# Side-chain replacements in a minibinder against a pyridoxamine 5'-phosphate oxidase N-terminal domain-containing protein

Target sequence: MSSWETVRPYFARGALAHIATLLPDGAPHSVPVWIGVEGDRLAVFMVEDSRKDRNLQRDPRVALSTTRPDQPLDMATVRGRVVERITGEAAMEVVDRIARLYTGADYDVRSGMAVFFIEPERAWSQDYSG

Starting binder sequence: SPPPTTPSERALLRRARAVLEEAESEVKDPFDASALGDLYDIVKNEGNADMAQLESLLRNFALFIGNPDIAARLRELAEEAKRR

This is the structural model for those sequences.
């Protein structure tokens, strides 16, 4: 059992995350993503019109998981919903903040991105590595 | 669901698939890899390909491609998909 404040750092450190979204028939779809924290929300970006972009525009429900790099037993999960989608220059500011977490630099593709903000509803973390 | 794919659209899907195969060595991160995967799902669905999604995603994927010949061919395929 964890508060959002305990779980939040797992998603703010440049660790690869996995997002689950729902296909039109309700089946799950999961892919790796870069993830960030913007205030009290998670933020994720993707190519506009990608499968996840279309899924999230249709159904806001998401799940996310991540582990500490090099320690898969130090893990976190979130279940939540998207509450906002942005594109354009405002989206690229968020994209660049996330990219800096992962590579230390702004993202090199400058357009064609969507950003979703996610409100966490359930969050959990645990380090089982001993 | 998108409508059934026509013979000319199927030919476009096969040409797109060939260019996507050439683009595989250009993939650099999870986002362009995921977009390539989504494009493969579209072009392999010769029965009911979503031409609007194909056009848009080809155009956006081309933004990731450093090889100017491959990027131009992806944009040309996007224009063809738009016309269909």
């Amino acid at each position: 059992m964890s508060s959002w404040e305990t779980v939040r750092p797992y998603f703010a450190r440049g660790a690869l995350a996995h997002i689950a979204t729902l296909l039109p028939d309700g089946a799950p779809h999961s892919v790796p993503v870069w993830i960030g924290v913007e205030g009290d929300r998670l933020a994720v970006f993707m190519v506009e019109d990608s499968r996840k972009d279309r899924n999230l525009q249709r159904d806001p429900r998401v799940a996310l998981s991540t582990t500490r790099p090099d320690q898969p037993l130090d893990m976190a999960t979130v279940r939540g919903r998207v509450v906002e989608r942005i594109t354009g220059e405002a989206a690229m500011e968020v994209v660049d903040r996330i990219a800096r977490l992962y590579t230390g630099a702004d993202y090199d593709v400058r357009s064609g991105m969507a950003v979703f903000f996610i409100e966490p509803e359930r969050a959990w973390s645990q380090d089982y590595s001993g | 669901s998108p409508p059934p794919t026509t013979p000319s659209e199927r030919a476009l899907l096969r040409r797109a698939r060939a260019v996507l195969e050439e683009a595989e060595s250009e993939v650099k991160d999870p986002f362009d890899a995921s977009a390539l995967g989504d494009l493969y799902d579209i072009v392999k669905n010769e029965g009911n390909a979503d031409m609007a999604q194909l056009e848009s995603l080809l155009r956006n994927f081309a933004l990731f491609i450093g090889n100017p010949d491959i990027a131009a061919r992806l944009r040309e395929l996007a224009e063809e998909a738009k016309r269909r």

All structures and binding effects reported here were predicted computationally rather than measured.

## G to K at position 66

With G to K at binder loop position 66, the predicted hold on the target was much stronger, and this variant became the running best. Neither residue made a steady target contact. Elsewhere, binder D32 gained a salt bridge and backbone hydrogen bond to target K52, and binder F31 exchanged target F45 for L16. Hydrogen bonds from binder D29 to target Y107 and binder S34 to target K52 disappeared. The benefit was presumably indirect.

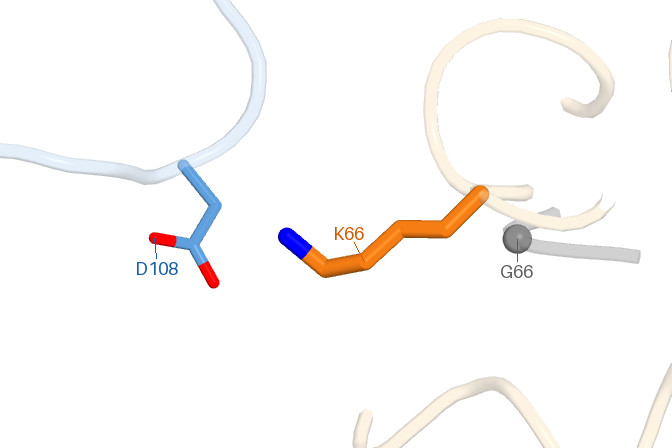
G to K at position 66 near target D108, with the old side chain gray, the new one orange and target residues blue. In every panel, a dashed line is a polar contact in that particular model; the text follows the consensus of the predictions, so the two can differ.

## K to N at position 66

Assessed with K to N at the same position, the binder was predicted to underperform the running best by a wide margin. Asparagine also lacked steady target contacts, and the shifts that had accompanied lysine were reversed. This suggested that lysine influenced how the binder settled on the target, and K66 was retained.

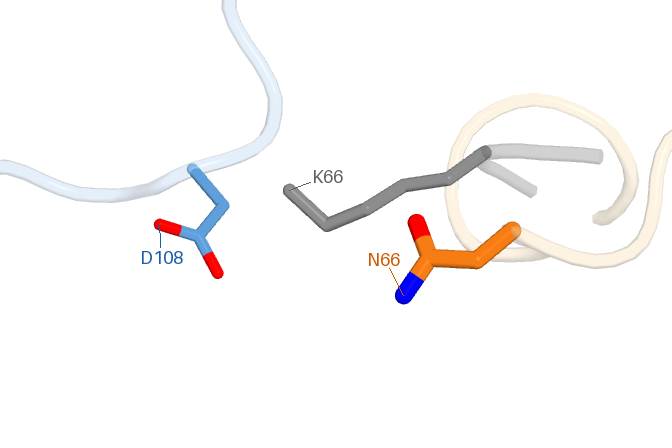
K to N at position 66, with target D108.

## F to I at position 31 and Y to F at position 40

The predicted outcome of these helix 2 replacements, relative to the running best, was a large gain, and both were carried forward. Binder F31 had packed against target L16, P32 and W34, whereas I31 lay against W34, F45, Y107 and M113. Binder D29 gained contacts with target W34 and Y107, while binder D32 released target K52 and binder A33 lost a backbone hydrogen bond to target V47. Compact, branched isoleucine may have fitted this aromatic patch better. Position 40 made no steady contact before or after, but neither replacement was tested alone.

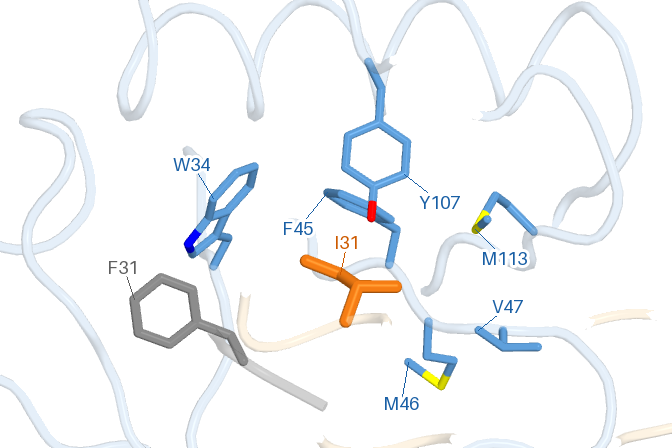
F to I at position 31 with target W34, F45, Y107 and M113, the old binder superimposed on the new pose.

## A to P at position 35, D to N at position 38 and D to N at position 41

When these helix 2 replacements were modeled, the complex was greatly destabilized, and they were discarded. No reliable binding arrangement emerged. Binder A35 had rested against target V47, D38 had hydrogen-bonded to the backbone of target R51, and D41 had formed a salt bridge with its side chain. Proline may have distorted the helix, while the asparagines removed negative charge beside the arginine.

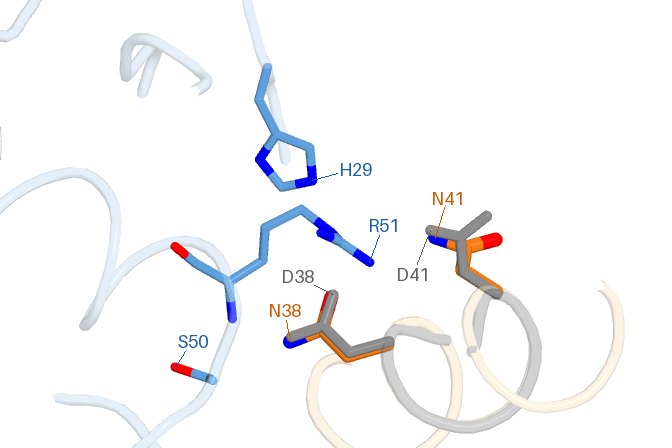
D to N at positions 38 and 41 with target H29, S50 and R51, superimposed on the earlier pose.

## P to D at position 30

In the variant with P to D at position 30, at the start of helix 2, the predicted hold was far weaker. Binder P30 had packed against target P32 and W34, but with aspartate the binder could not be placed confidently. A charged group probably suited these nonpolar rings poorly, and the rigidity of proline may also have mattered. P30 was kept.

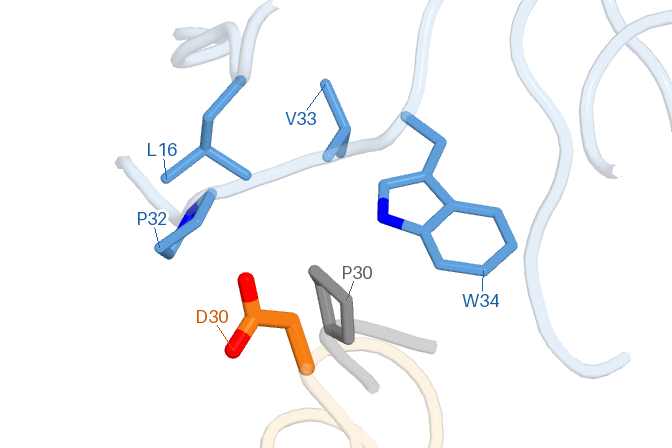
P to D at position 30 with target L16, P32 and W34, superimposed on the earlier pose.

## A to L at position 35, D to E at position 38 and N to E at position 60

Assessed with these replacements in helices 2 and 3, the binder was predicted to fall far short of the running best, which stood. The resulting pose was uncertain. Binder A35 and N60 had both touched target V47, with N60 also hydrogen-bonding to the target E48 backbone, and binder D38 had engaged target R51. Longer side chains may have crowded these sites, and E60 brought negative charge toward an acidic target loop.

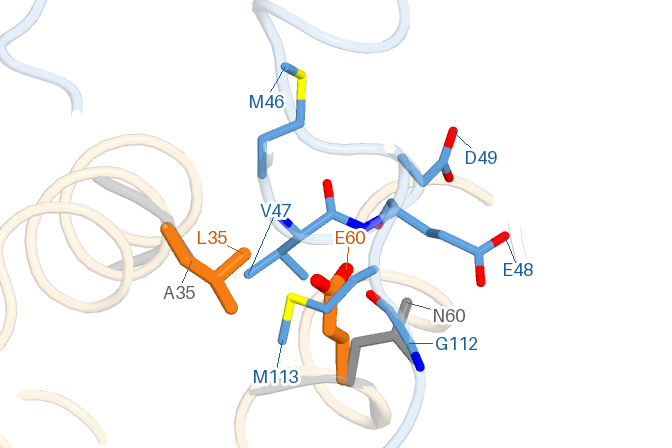
N to E at position 60 and A to L at position 35 with target V47, E48 and D49, superimposed on the earlier pose.

## S to G at position 1, G to M at position 37 and G to P at position 47

The computed outcome for this variant was a gain, and it became the running best. Binder positions 1 and 47, in loops, and 37, in helix 2, had no steady target contacts before or after, so contacts did not explain the result. Methionine favors helices more than glycine does, and proline stiffens loops, so the binder may have held its shape better.

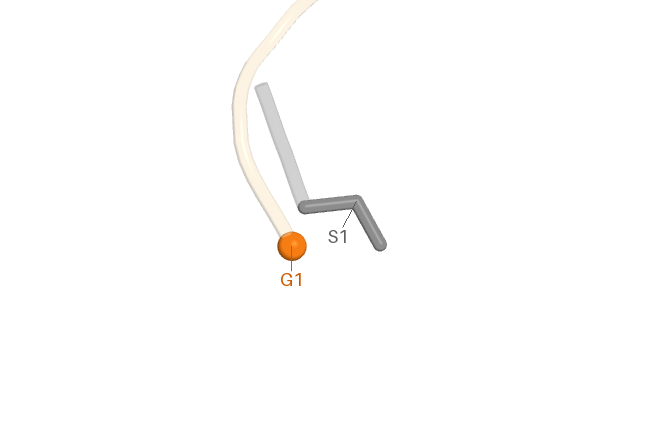
S to G at position 1, with no target residue near enough to draw.

## L to Q at position 63

When L to Q at position 63 in helix 3 was modeled, the stability of the complex was essentially unaffected. Like leucine, binder Q63 packed against target V109, and it added hydrogen bonds to the backbone and side chain of target S111. These may merely have offset the cost of withdrawing a polar group from water. L63 was retained.

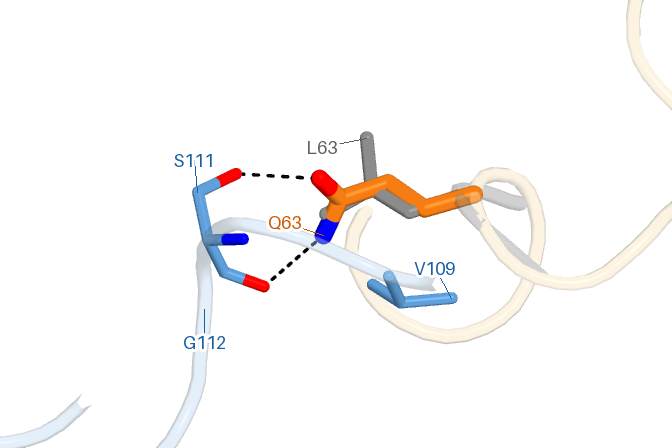
L to Q at position 63, with target V109, S111 and G112.

## D to V at position 29, D to W at position 50 and Q to D at position 53

In this variant, the predicted hold was much weaker, and the replacements were dropped. No dependable pose was obtained. In the binder's loops, D29 had hydrogen-bonded to target Y107 and D50 had paired with target R54. Binder Q53, in helix 3, had lain against R54 and hydrogen-bonded to the target D49 backbone. Valine and tryptophan could not reproduce the aspartates' interactions, which may have contributed.

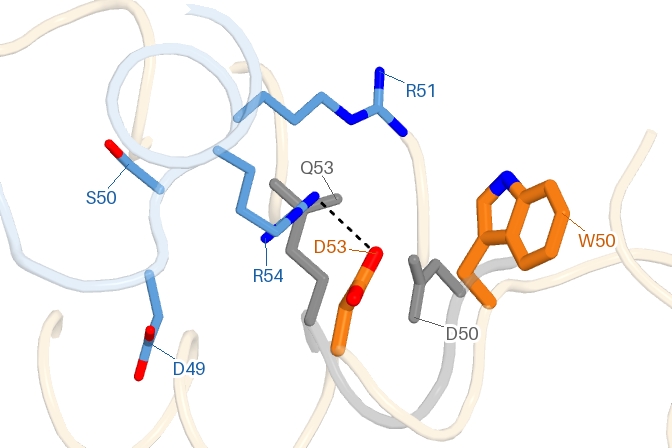
Q to D at position 53 and D to W at position 50, with target D49, R51 and R54.

## S to A at position 34 and Q to D at position 53

Assessed with this pair, the binder was predicted to perform far below the running best, and neither replacement was kept. In helix 2, binder A34 only grazed target K52, to which serine had hydrogen-bonded. Binder D53 formed salt bridges with target R51 and R54 but gave up the hydrogen bond to the target D49 backbone. Binder A35, D38 and D50 also lost interactions with target V47, R51 and R54, respectively. The new salt bridges apparently came at the expense of established contacts.

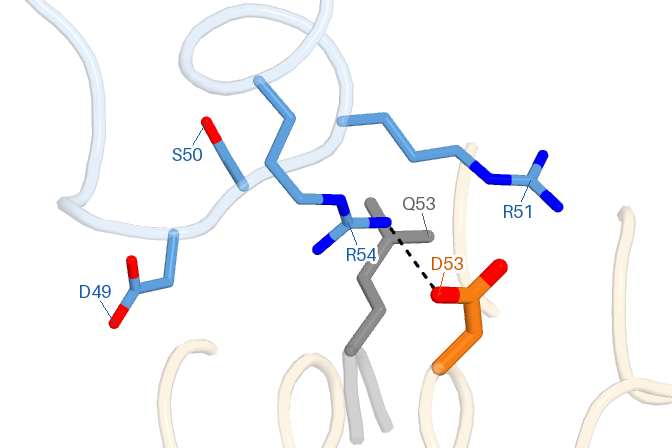
Q to D at position 53, with target D49, R51 and R54.

## D to Q at position 41, A to E at position 52 and F to R at position 64

The predicted outcome of this combination was a loss, leaving the running best in place. At binder position 41, the salt bridge to target R51 became a hydrogen bond. In helix 3, position 52 remained marginal, with glutamate brushing target D49 and R54. Binder F64 had packed against target V47, Y107, V109 and M113, whereas R64 kept V109 and hydrogen-bonded to Y107. Binder L63 lost target V109. Weaker charge pairing or reduced packing could have contributed.

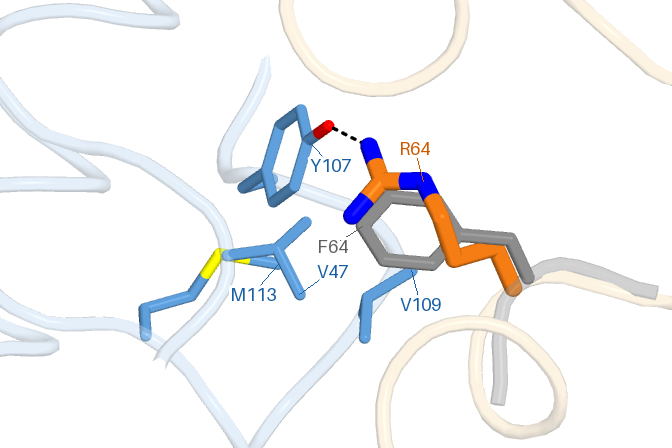
F to R at position 64, with target V47, Y107, V109 and M113.

## F to R at position 64

When F to R at position 64 was modeled alone, the complex was about as stable as that of the running best, and F64 stayed. Binder R64 packed against target V47, Y107 and V109 and hydrogen-bonded to Y107, perhaps compensating for the loss of target M113 and for packing lost by binder I31, N60 and L63. The preceding loss therefore probably involved position 41 or 52, alone or combined with R64.

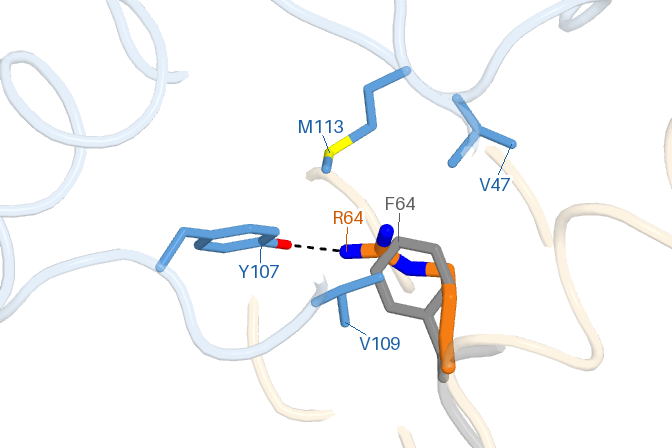
F to R at position 64 as a single replacement, with target V47, Y107, V109 and M113.

## D to N at position 38 and Q to E at position 53

In this variant, the predicted hold was far weaker, and both replacements were rejected. The binder had no well-defined placement. Binder D38 and Q53 had hydrogen-bonded to the backbones of target R51 and D49, respectively. Although similar in shape, N38 lacked the negative charge and E53 lacked the amide hydrogen-bond donor, suggesting that shape alone was insufficient at one or both sites.

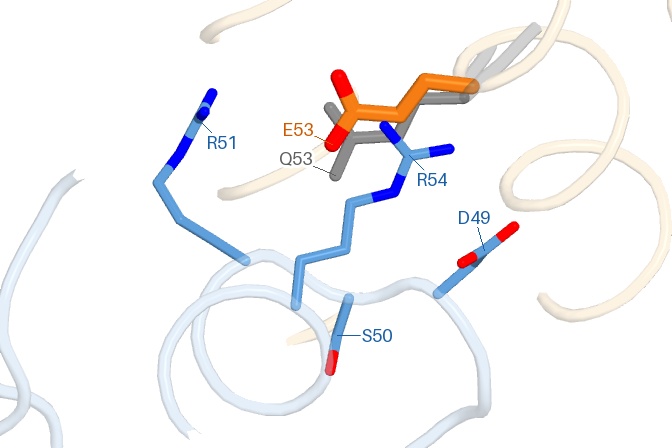
Q to E at position 53 with target D49, R51 and R54, superimposed on the earlier pose.

## S to N at position 56, L to R at position 57 and N to D at position 60

Assessed with these helix 3 replacements, the binder was predicted to underperform greatly, and the running best was unchanged. No convincing pose resulted. Binder S56 had hydrogen-bonded to target D49, L57 had packed against target V47 and S50, and N60 had bonded to the target E48 backbone. R57 may have introduced charge at a nonpolar contact, while D60 could not donate a side-chain hydrogen bond.

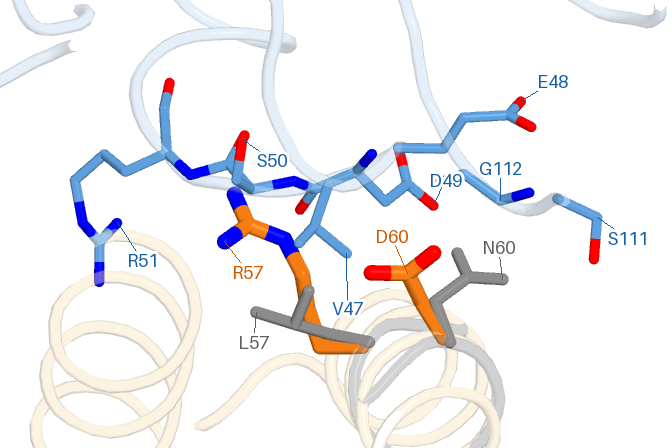
L to R at position 57 and N to D at position 60 with target V47, E48 and S50, superimposed on the earlier pose.

## I to E at position 31, D to N at position 50 and N to G at position 60

The computed outcome here was a large loss, and nothing was carried forward. The binding mode was unresolved. Binder E31 put a charge where isoleucine had met target W34, F45 and Y107, N50 removed the charge paired with target R54, and G60 removed the side chain contacting target V47 and E48. Any of these could have been responsible.

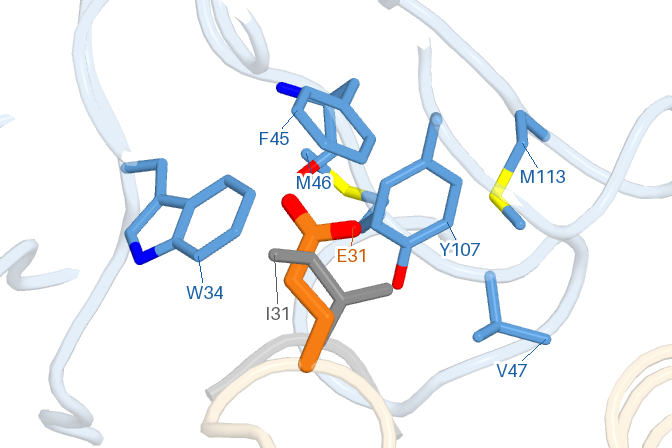
I to E at position 31 with target W34, F45 and Y107, superimposed on the earlier pose.

## D to H at position 38, S to I at position 56 and N to L at position 60

When this set was modeled, the complex was strongly destabilized, and the running best was retained. The binder's position became uncertain. Binder D38, S56 and N60 had hydrogen-bonded to target R51, D49 and E48, respectively. Isoleucine and leucine side chains cannot form such bonds, and histidine was bulkier than aspartate and lacked its negative charge, so polar complementarity probably suffered.

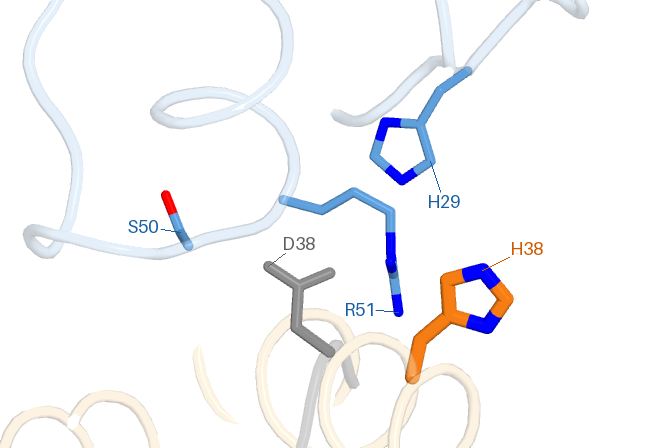
D to H at position 38 with target H29, S50 and R51, superimposed on the earlier pose.

## A to V at position 16, N to Q at position 60 and F to R at position 64

In this variant, the predicted hold was much weaker, and it was set aside. No trustworthy pose was found. Binder A16, in helix 1, had made no steady target contact, and R64 alone had been tolerated. The longer Q60 may have misplaced the amide that bonded to the target E48 backbone, although an effect of V16 on the fold, or of the combination, remained possible.

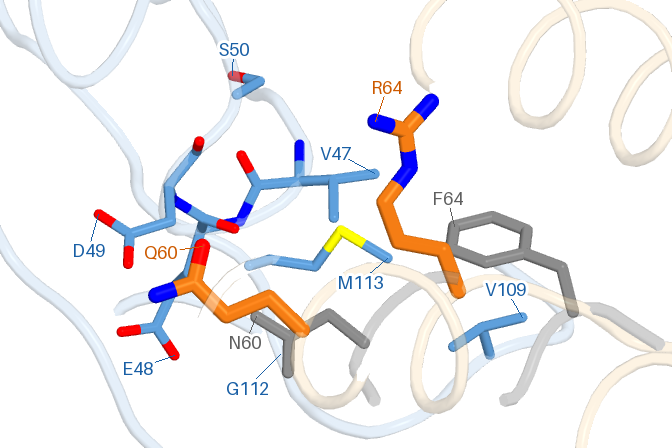
F to R at position 64 and N to Q at position 60 with target V47, E48 and V109, superimposed on the earlier pose.

## Final design and target preferences

Final binder sequence: GPPPTTPSERALLRRARAVLEEAESEVKDPIDASALMDLFDIVKNEPNADMAQLESLLRNFALFIKNPDIAARLRELAEEAKRR

The overall best design carried G1, I31, M37, F40, P47 and K66. It was predicted to bind far better than the starting binder, with a confidently modeled interface.

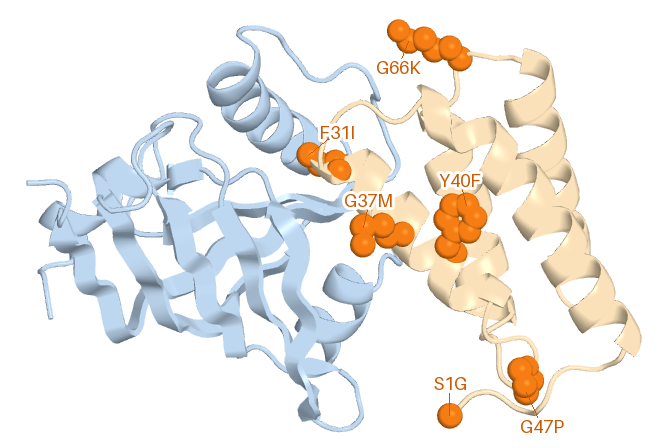
The final complex, with the target pale blue, the binder pale orange and side chains differing from the start as orange spheres.

The predictions favored nonpolar binder residues over the target's hydrophobic surface: P30 and I31 around target W34, and a small A35 alongside L57 and F64 at target V47. Binder positions 63 and 64, beside target V109, separately tolerated glutamine and arginine without benefit. Away from the direct contacts, lysine was favored at position 66.

Among polar contacts, the favored designs kept binder D38 and D41 at target R51, D50 at target R54, D29 at target Y107 and S34 at target K52. Neutral binder Q53, S56 and N60 supplied hydrogen bonds to target E48 and D49. The predictions argued against aspartate at position 30, acidic residues at 31, 53 or 60, proline or leucine at 35, and replacing D38 or N60. Apart from position 30, these cautions came from combined replacements, so individual contributions remained uncertain.